Scientist: The target is a YybH family protein from Phyllobacteriaceae.

Target sequence: MSTTALSDTDIDAIKTMMSDWTTALVNQDWSQWRSYWDEDAVLMPPDHKRIVGRAELVSFASASLGKINSFAFSDWTFDGFGDLAVVTNTIRIEVDGAAPEQPQAANDQMILVRKHADGNWLIHKVIFNGSAAA

Starting nanobody (VHH) sequence: QVQLQESGGGLVQAGGSLRLSCAASGTSIEYLTGGWYRQAPGKEREFVATISPIDRTNYADSVKGRFTISRDNAKNTVYLQMNSLKPEDTAVYYCAVWSTVFSSRGGVYVYWGQGTQVTVSS

Folding the sequences together gives this model.
């Protein structure tokens, strides 16, 4: 069992998958967007119960996120070995409409991804919350 | 299309009570934060109360102890119970629902209702 960091190829593949995932979200292509998740994937948003499985994930995303105009990641870190990786990053989005008055903070997220037998990396678990701006 | 329809406003004497309802269609409120805001003539819209998807509540100091926000996910409705009403509570009350999922500089999408008038006479 290797304890070394992920290869550059694995990191590039994960980044590409996540970029395609957010592009599908911006386009509201729910068929494509759901395909980037494991069937039994779990999402843990702030102040919400866990969301389990592709069908509930689509219901949550389509109901909760509104029309997203842009979605970007920054401040990447990668840890893992073999077919399992943990990604941390910061989320920045733009949506239509006005936000209620609340402190603005970047969202920090941690994503567990798994590489499957076909070589594709899929999203297995996601947790995120607000973070302090630097 | 997401739509919010407020009801339950009206004229009430000071010390009285009203219950506002906000029925949502085109989205499930199960995943959203609900809120009530109000705007008196000549003033900016101000925060009244919020309820998170896990029923955590927050209130403006001016209404604490008198107002109660609640939700019924089966009816897809957010409520505001307003007790011990005062003339200064007179305003148009607006329901809003939004996601707090992505707290970023780009903001969070908000759907607003049309408002319902509450008038408290002395």
């Amino acid at each position: 069992m290797s304890t070394t960091a992920l290869s550059d190829t694995d990191i590039d593949a994960i980044k590409t998958m996540m970029s395609d995932w957010t592009t599908a979200l911006v386009n509201q292509d729910w068929s494509q967007w759901r395909s980037y998740w494991d069937e039994d994937a779990v999402l843990m948003p702030p102040d919400h119960k866990r969301i389990v499985g592709r069908a509930e994930l689509v219901s949550f995303a389509s109901a909760s996120l509104g029309k997203i105009n842009s979605f970007a990641f920054s401040d990447w870190t990668f840890d893992g070995f073999g077919d399992l990786a943990v990604v941390t990053n910061t989320i920045r989005i733009e949506v239509d409409g006005a936000a209620p008055e609340q402190p603005q903070a970047a969202n920090d997220q941690m994503i567990l991804v798994r590489k499957h037998a076909d070589g594709n990396w899929l999203i297995h678990k996601v947790i995120f919350n607000g973070s302090a701006a630097a | 299309q997401v739509q919010l329809q407020e009801s339950g406003g009206g004229l009430v004497q000071a010390g009285g009570s009203l219950r506002l309802s906000c029925a949502a269609s085109g989205t499930s409120i199960e995943y959203l934060t609900g809120g009530w805001y109000r705007q008196a003539p000549g003033k900016e819209r101000e925060f009244v109360a919020t309820i998170s998807p896990i029923d955590r509540t927050n209130y403006a100091d001016s209404v604490k102890g008198r107002f109660t926000i609640s939700r019924d996910n089966a009816k897809n409705t957010v409520y505001l119970q307003m007790n011990s009403l005062k003339p200064e509570d007179t305003a148009v009350y607006y329901c809003a629902v939004w996601s707090t999922v992505f707290s970023s500089r780009g903001g969070v999408y908000v759907y607003w209702g049309q408002g319902t008038q509450v008038t408290v006479s002395s």

Every structure and effect here is computed, with nothing measured in a lab. What does L32R+P53R+G106D do to the binder?

Colleague: Predicted affinity decreases, so the starting design remains the incumbent. L32 in CDR1 normally rests against target S64, and P53 in CDR2 against target H48, while G106 in CDR3 has no regular partner. Long, charged arginines may fit those close contacts poorly, but this design cannot be placed reliably on the target, and no single change can be blamed.

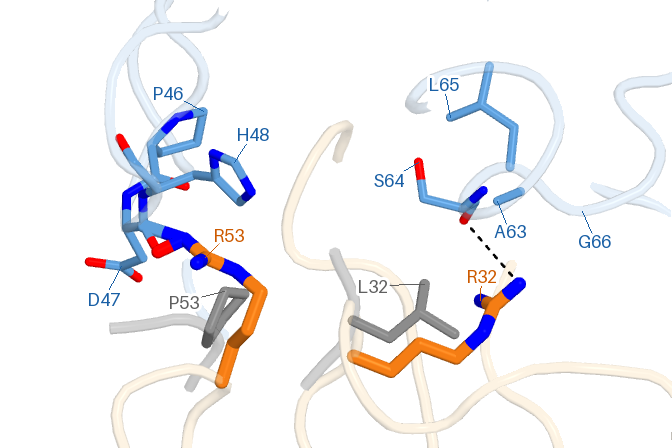
P53R and L32R near target H48 and S64, with old side chains gray, new ones orange and target residues blue. These views use one predicted model apiece and draw its polar contacts as dashes; the text counts only contacts that most of the models share.

Scientist: What about S103N in CDR3?

Colleague: Predicted affinity is essentially unchanged. Serine has no consistent contact, whereas the longer asparagine hydrogen-bonds to target Q102. Binder Y109 meanwhile loses contact with target D96, perhaps offsetting the gain. The change is not kept.

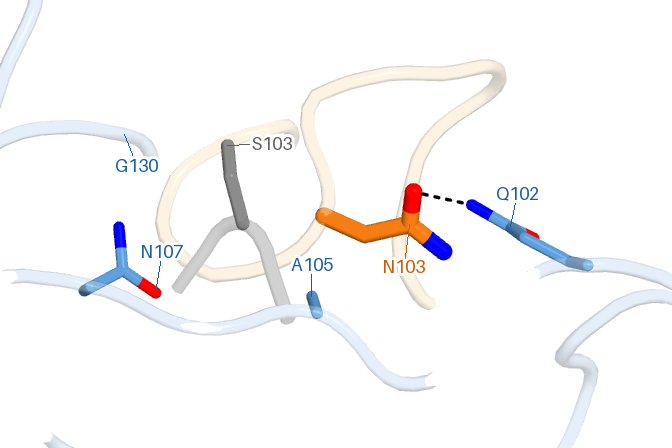
S103N with target Q102, A105, N107 and G130.

Scientist: And Y111H, further along that loop?

Colleague: It leaves predicted affinity about level, and the incumbent stays. Tyrosine has no lasting contact, and histidine only grazes target S64. The pose shifts and trades interactions: for example, target S64 gains a hydrogen bond from binder T27 but loses the one from binder S99.

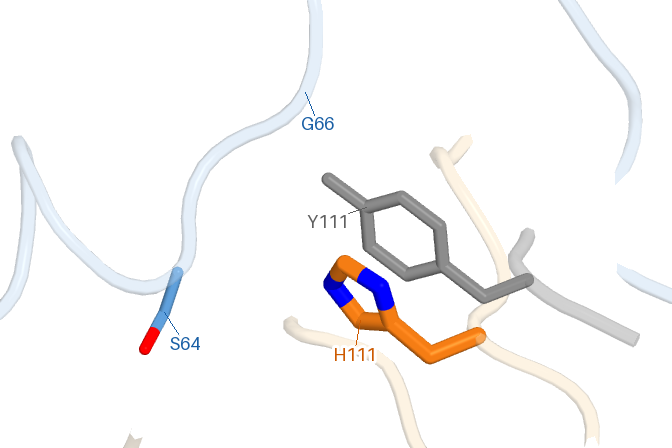
Y111H with target S64 and G66.

Scientist: How does S52N+S103N+G106R+V108I fare?

Colleague: Predicted affinity increases, making this the incumbent. In CDR3, R106 lies against target Q102 and hydrogen-bonds to it, where glycine offers no side chain. The larger I108 settles onto hydrophobic target V95, which valine only brushes. Position 52 in CDR2 still just skims target D47, and N103 only skims target Q102. That suggests R106 and I108 contribute most, though neither is tested alone.

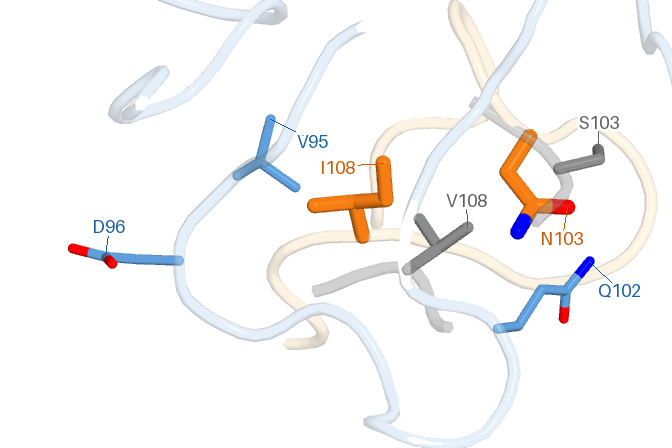
V108I and S103N near target V95, D96 and Q102, with the old binder laid onto the new pose.

Scientist: On that background, what does Y109L do?

Colleague: It increases predicted affinity and is kept. The CDR3 tyrosine lies against target G66 and hydrogen-bonds to the backbone of target K67. Leucine gives up that bond but covers both target S64 and G66, while binder I108 gains contact with target L65. A compact hydrophobic side chain probably fits this stretch better.

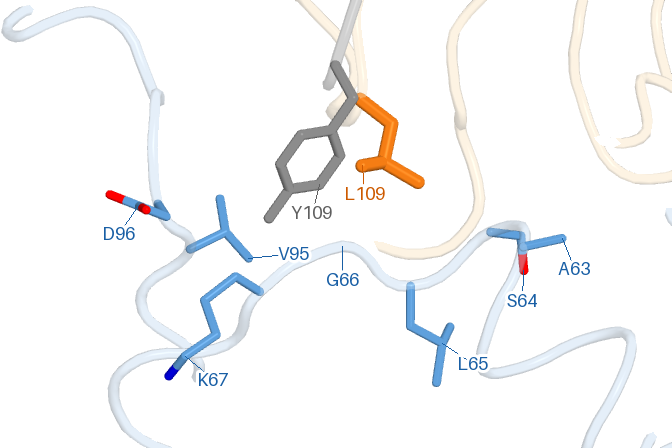
Y109L with target S64, L65, G66 and K67.

Scientist: What happens with T27F+I54D+N103T?

Colleague: There is a large decrease in predicted affinity, with no dependable pose, so the incumbent stands. I54 in CDR2 sits against target D47 and H48, and aspartate would replace that packing with a negative charge beside another. This is a plausible cause, since T27 only brushes target A63 and N103 target Q102 and A105, but the effects cannot be separated.

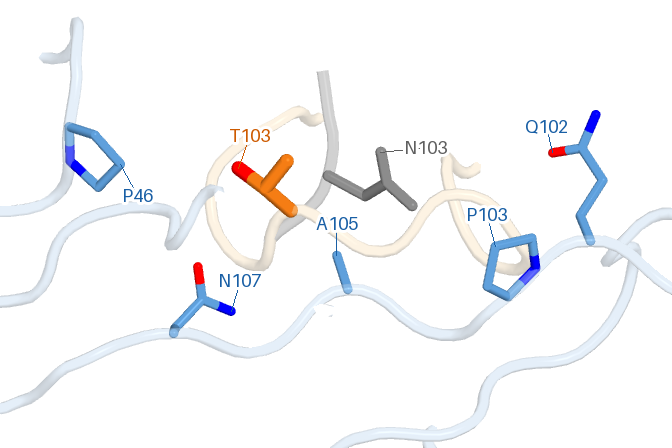
N103T with target Q102, P103, A105 and N107.

Scientist: And G107P in CDR3?

Colleague: Predicted affinity increases, and the proline is carried forward. Neither residue makes a lasting contact itself. However, binder F102 gains packing with target I68 and a backbone-to-backbone hydrogen bond with target S131, which binder N103 now also contacts. Proline restricts the backbone far more than glycine, so it may hold the loop in a useful shape.

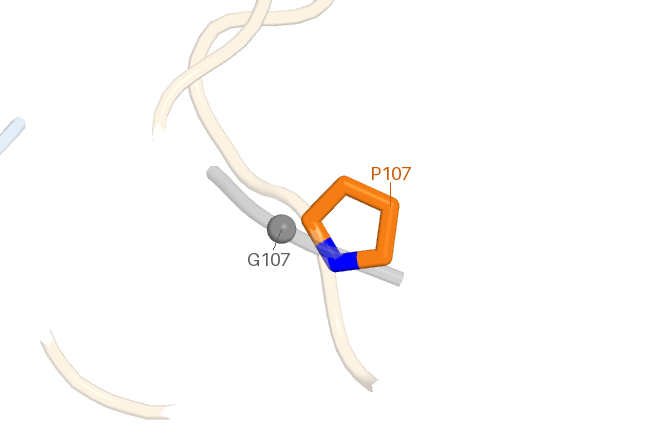
G107P, with no target residue close enough to be drawn.

Scientist: What comes of E30D+Y31F+F102Y+L109W?

Colleague: Predicted affinity decreases sharply, and nothing is kept. F102 nestles among the hydrophobic target residues L65, I68, I93 and F128. Tyrosine hydrogen-bonds to the backbone of target L65 and meets V95 and A105, but loses target I68, F128 and the S131 bond, suggesting that its hydroxyl repositions the ring. Bulky W109 makes only glancing contacts where leucine fits closely. In CDR1, F31 keeps tyrosine's packing, and D30 no longer puts a negative charge near target E56. The CDR3 changes therefore look the likelier causes.

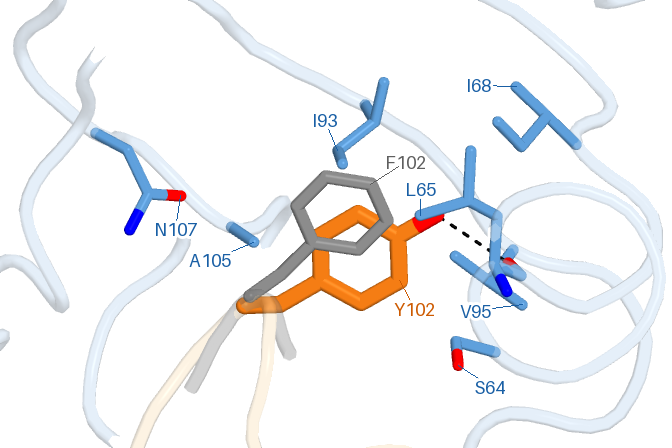
F102Y with target L65, I68, I93, V95 and A105.

Scientist: How about S28V+Y31K+F102S?

Colleague: This design greatly decreases predicted affinity and is dropped. No reliable pose emerges, so only the old contacts offer clues. S28 merely grazes target A63, but Y31 lies across target I51, S59 and F60, and F102 fills the hydrophobic pocket. Exchanging both rings for a charged chain and a small polar group probably removes much of that packing.

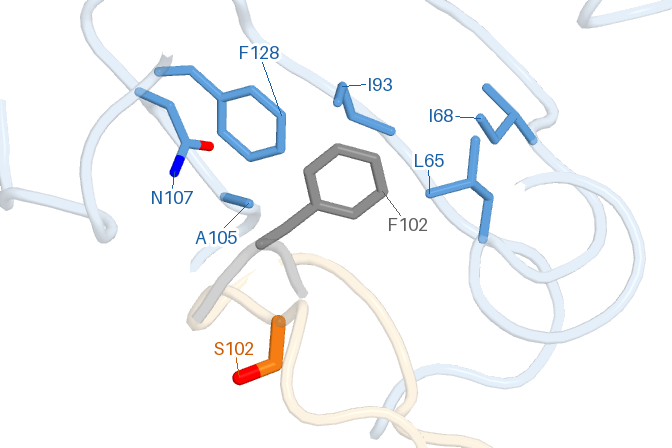
F102S near target L65, I68, I93 and F128, with the variant laid onto the earlier design's pose.

Scientist: What does F102Q do alone?

Colleague: Predicted affinity decreases steeply, so phenylalanine stays. This change by itself leaves the binder without a trustworthy placement, which isolates the importance of position 102. Glutamine's polar amide is presumably a poor substitute for a nonpolar ring among target L65, I68, I93 and F128.

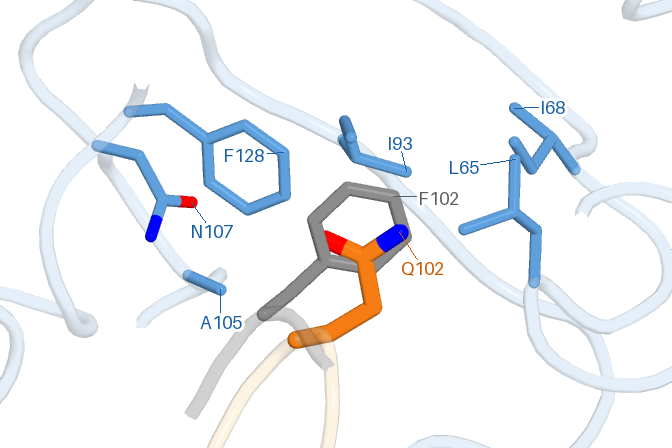
F102Q with target L65, I68, I93 and F128.

Scientist: And E30D+V101T+R106S?

Colleague: A decrease in predicted affinity leaves the incumbent in place. T101 in CDR3 retains valine's contacts with target H48, F60, L65 and F128 and adds a hydrogen bond to that histidine, but burying a hydroxyl in mostly nonpolar surroundings may cost more than the bond returns. S106 hardly reaches target Q102 and P103, which arginine lies against. D30 again has no regular partner. Either CDR3 change could account for the loss.

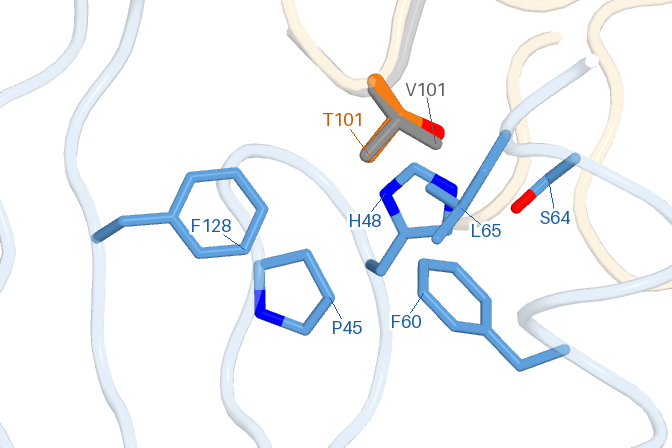
V101T with target H48, F60, L65 and F128.

Scientist: What is the effect of S28D+W98F+S104P?

Colleague: Predicted affinity increases, and this becomes the incumbent. The contacts explain little. Position 28 grazes target A63 before and after, position 98 has no consistent partner either way, and P104 adds only a light touch on target G130. Binder Y31 does gain packing with target A63, so a subtle adjustment of the loops is possible.

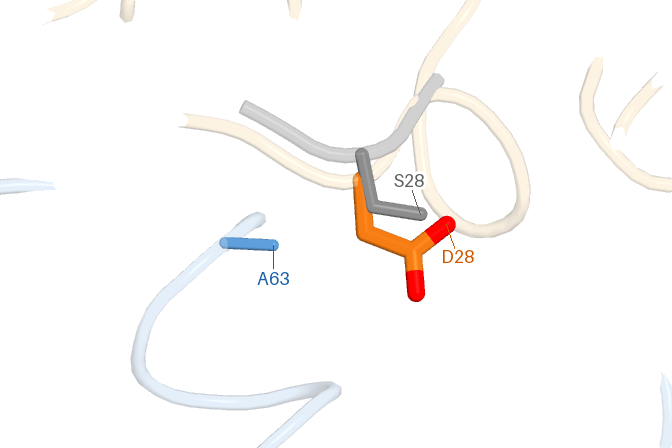
S28D with target A63.

Scientist: How does D28G+S99Q+V101D+F102Y compare?

Colleague: It brings a large decrease in predicted affinity, yields no credible pose and is discarded. D28 is peripheral, but S99 in CDR3 sits against target S64 and hydrogen-bonds to its backbone, which a longer glutamine might disrupt. D101 would put a charge beside target F60, L65 and F128, and Y102 again brings a hydroxyl to the pocket. Any of these could contribute.

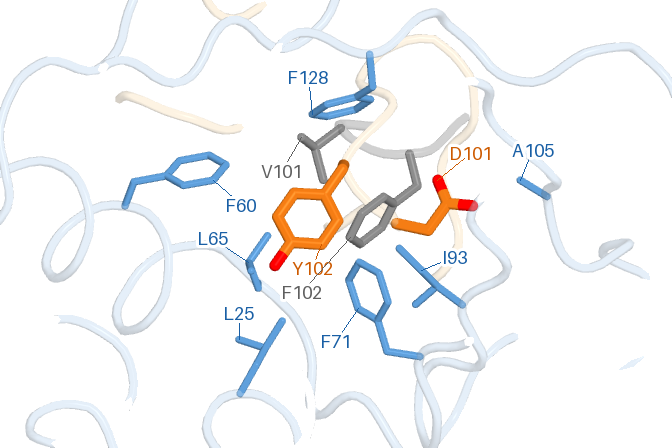
F102Y and V101D with target F60, L65, I93 and F128.

Scientist: What about E30K+T33S+P104R?

Colleague: This set increases predicted affinity and is carried forward. E30 places a negative charge near target E56, whereas lysine forms a salt bridge with it. R104 replaces proline's faint touch on target G130 with a salt bridge to target D47, and binder Y31 gains packing with target E56. Position 33 in CDR1 makes no lasting contact either way. Better charge matching is the likely reason, although each bridge's share is unknown.

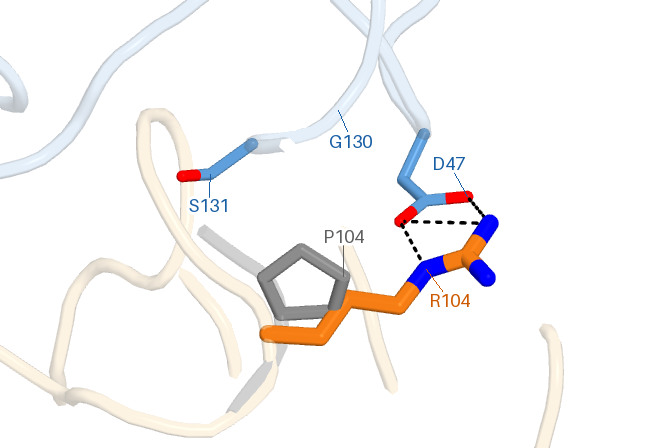
P104R with target D47, G130 and S131.

Scientist: And R104P+I108L+V110E?

Colleague: Predicted affinity holds about steady, so the incumbent remains. The bridge to target D47 disappears, position 108 moves from target V95 to Q104, and position 110 still has no regular partner. Binder N103 and R106 gain hydrogen bonds with target Q104, and F102 reaches target F71, while binder Y31 and V101 lose some packing. The gains may balance the losses, or that bridge may matter little.

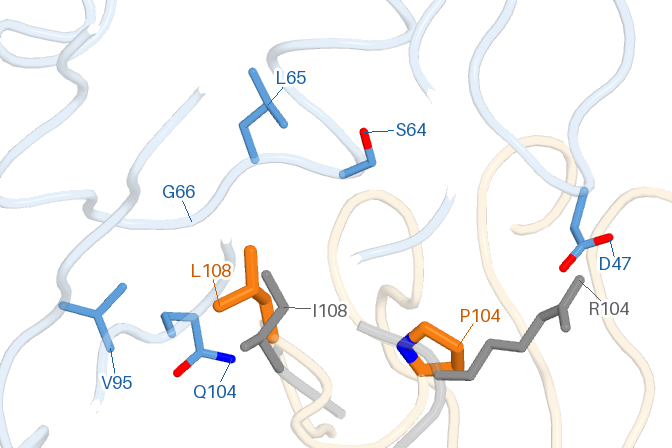
I108L and R104P with target D47, V95 and Q104.

Scientist: What does I54T+V101F+R106G+L109R give?

Colleague: Predicted affinity decreases greatly, and the changes are not kept. F101 still meets target F60, L65 and F128 but exchanges target H48 for P45. Backbone hydrogen bonds vanish between binder Y31 and target H48, and between binder F102 and target N107 and S131, as though the larger ring wedges the surfaces apart. Yet T54 also loses target D47, G106 scarcely reaches target Q102, and R109 gives up target S64 and G66, so the blame may be shared.

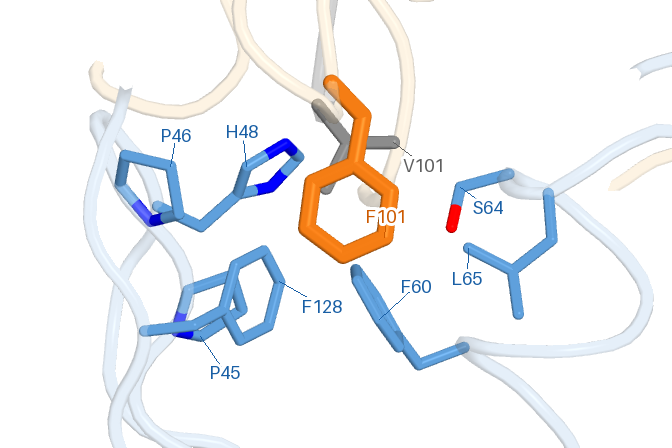
V101F with target P45, H48, F60, L65 and F128.

Scientist: Which design is best overall?

Colleague: The incumbent that follows E30K+T33S+P104R, whose predicted affinity is far above that of the start. Altogether it carries S28D+E30K+T33S+S52N+W98F+S103N+S104R+G106R+G107P+V108I+Y109L.

Final sequence: QVQLQESGGGLVQAGGSLRLSCAASGTDIKYLSGGWYRQAPGKEREFVATINPIDRTNYADSVKGRFTISRDNAKNTVYLQMNSLKPEDTAVYYCAVFSTVFNRRRPILVYWGQGTQVTVSS

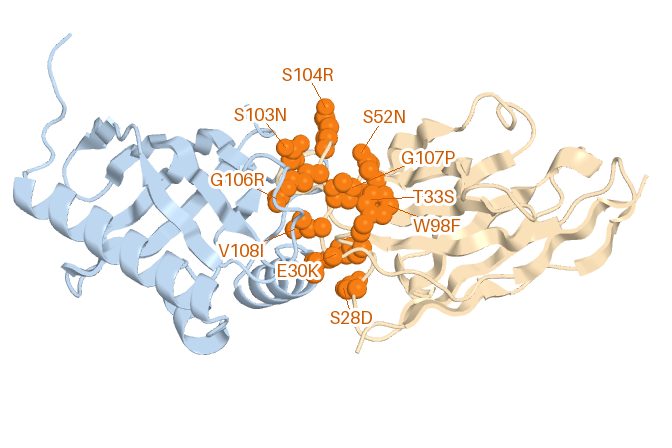
The whole final complex, with the target pale blue, the binder pale orange and side chains that differ from the start as orange spheres.

Scientist: So what does this target want from a binder?

Colleague: The predictions favor a closely fitted hydrophobic CDR3. The clearest case is F102, against target L65, I93, V95 and F128, with its backbone bonded to target N107 and S131. Around it they favor small, nonpolar V101, an aliphatic residue at 108, leucine at 109 over target S64 and G66, and proline at 107, probably for loop shape.

Binder Y31 supplies a broad aromatic contact with the target helix around F60. Binder L32 and S99 meet target S64, and binder P53 and I54 cover target H48. Around this core, the predictions favor long, positive side chains: K30 by target E56, R106 by target Q102 and, less certainly, R104 by target D47.

They disfavor polar replacements for F102. On the weaker evidence of combined changes, they also disfavor polar or bulky residues at 101, tryptophan or arginine at 109, and charges at the packing positions 31, 32, 53 and 54.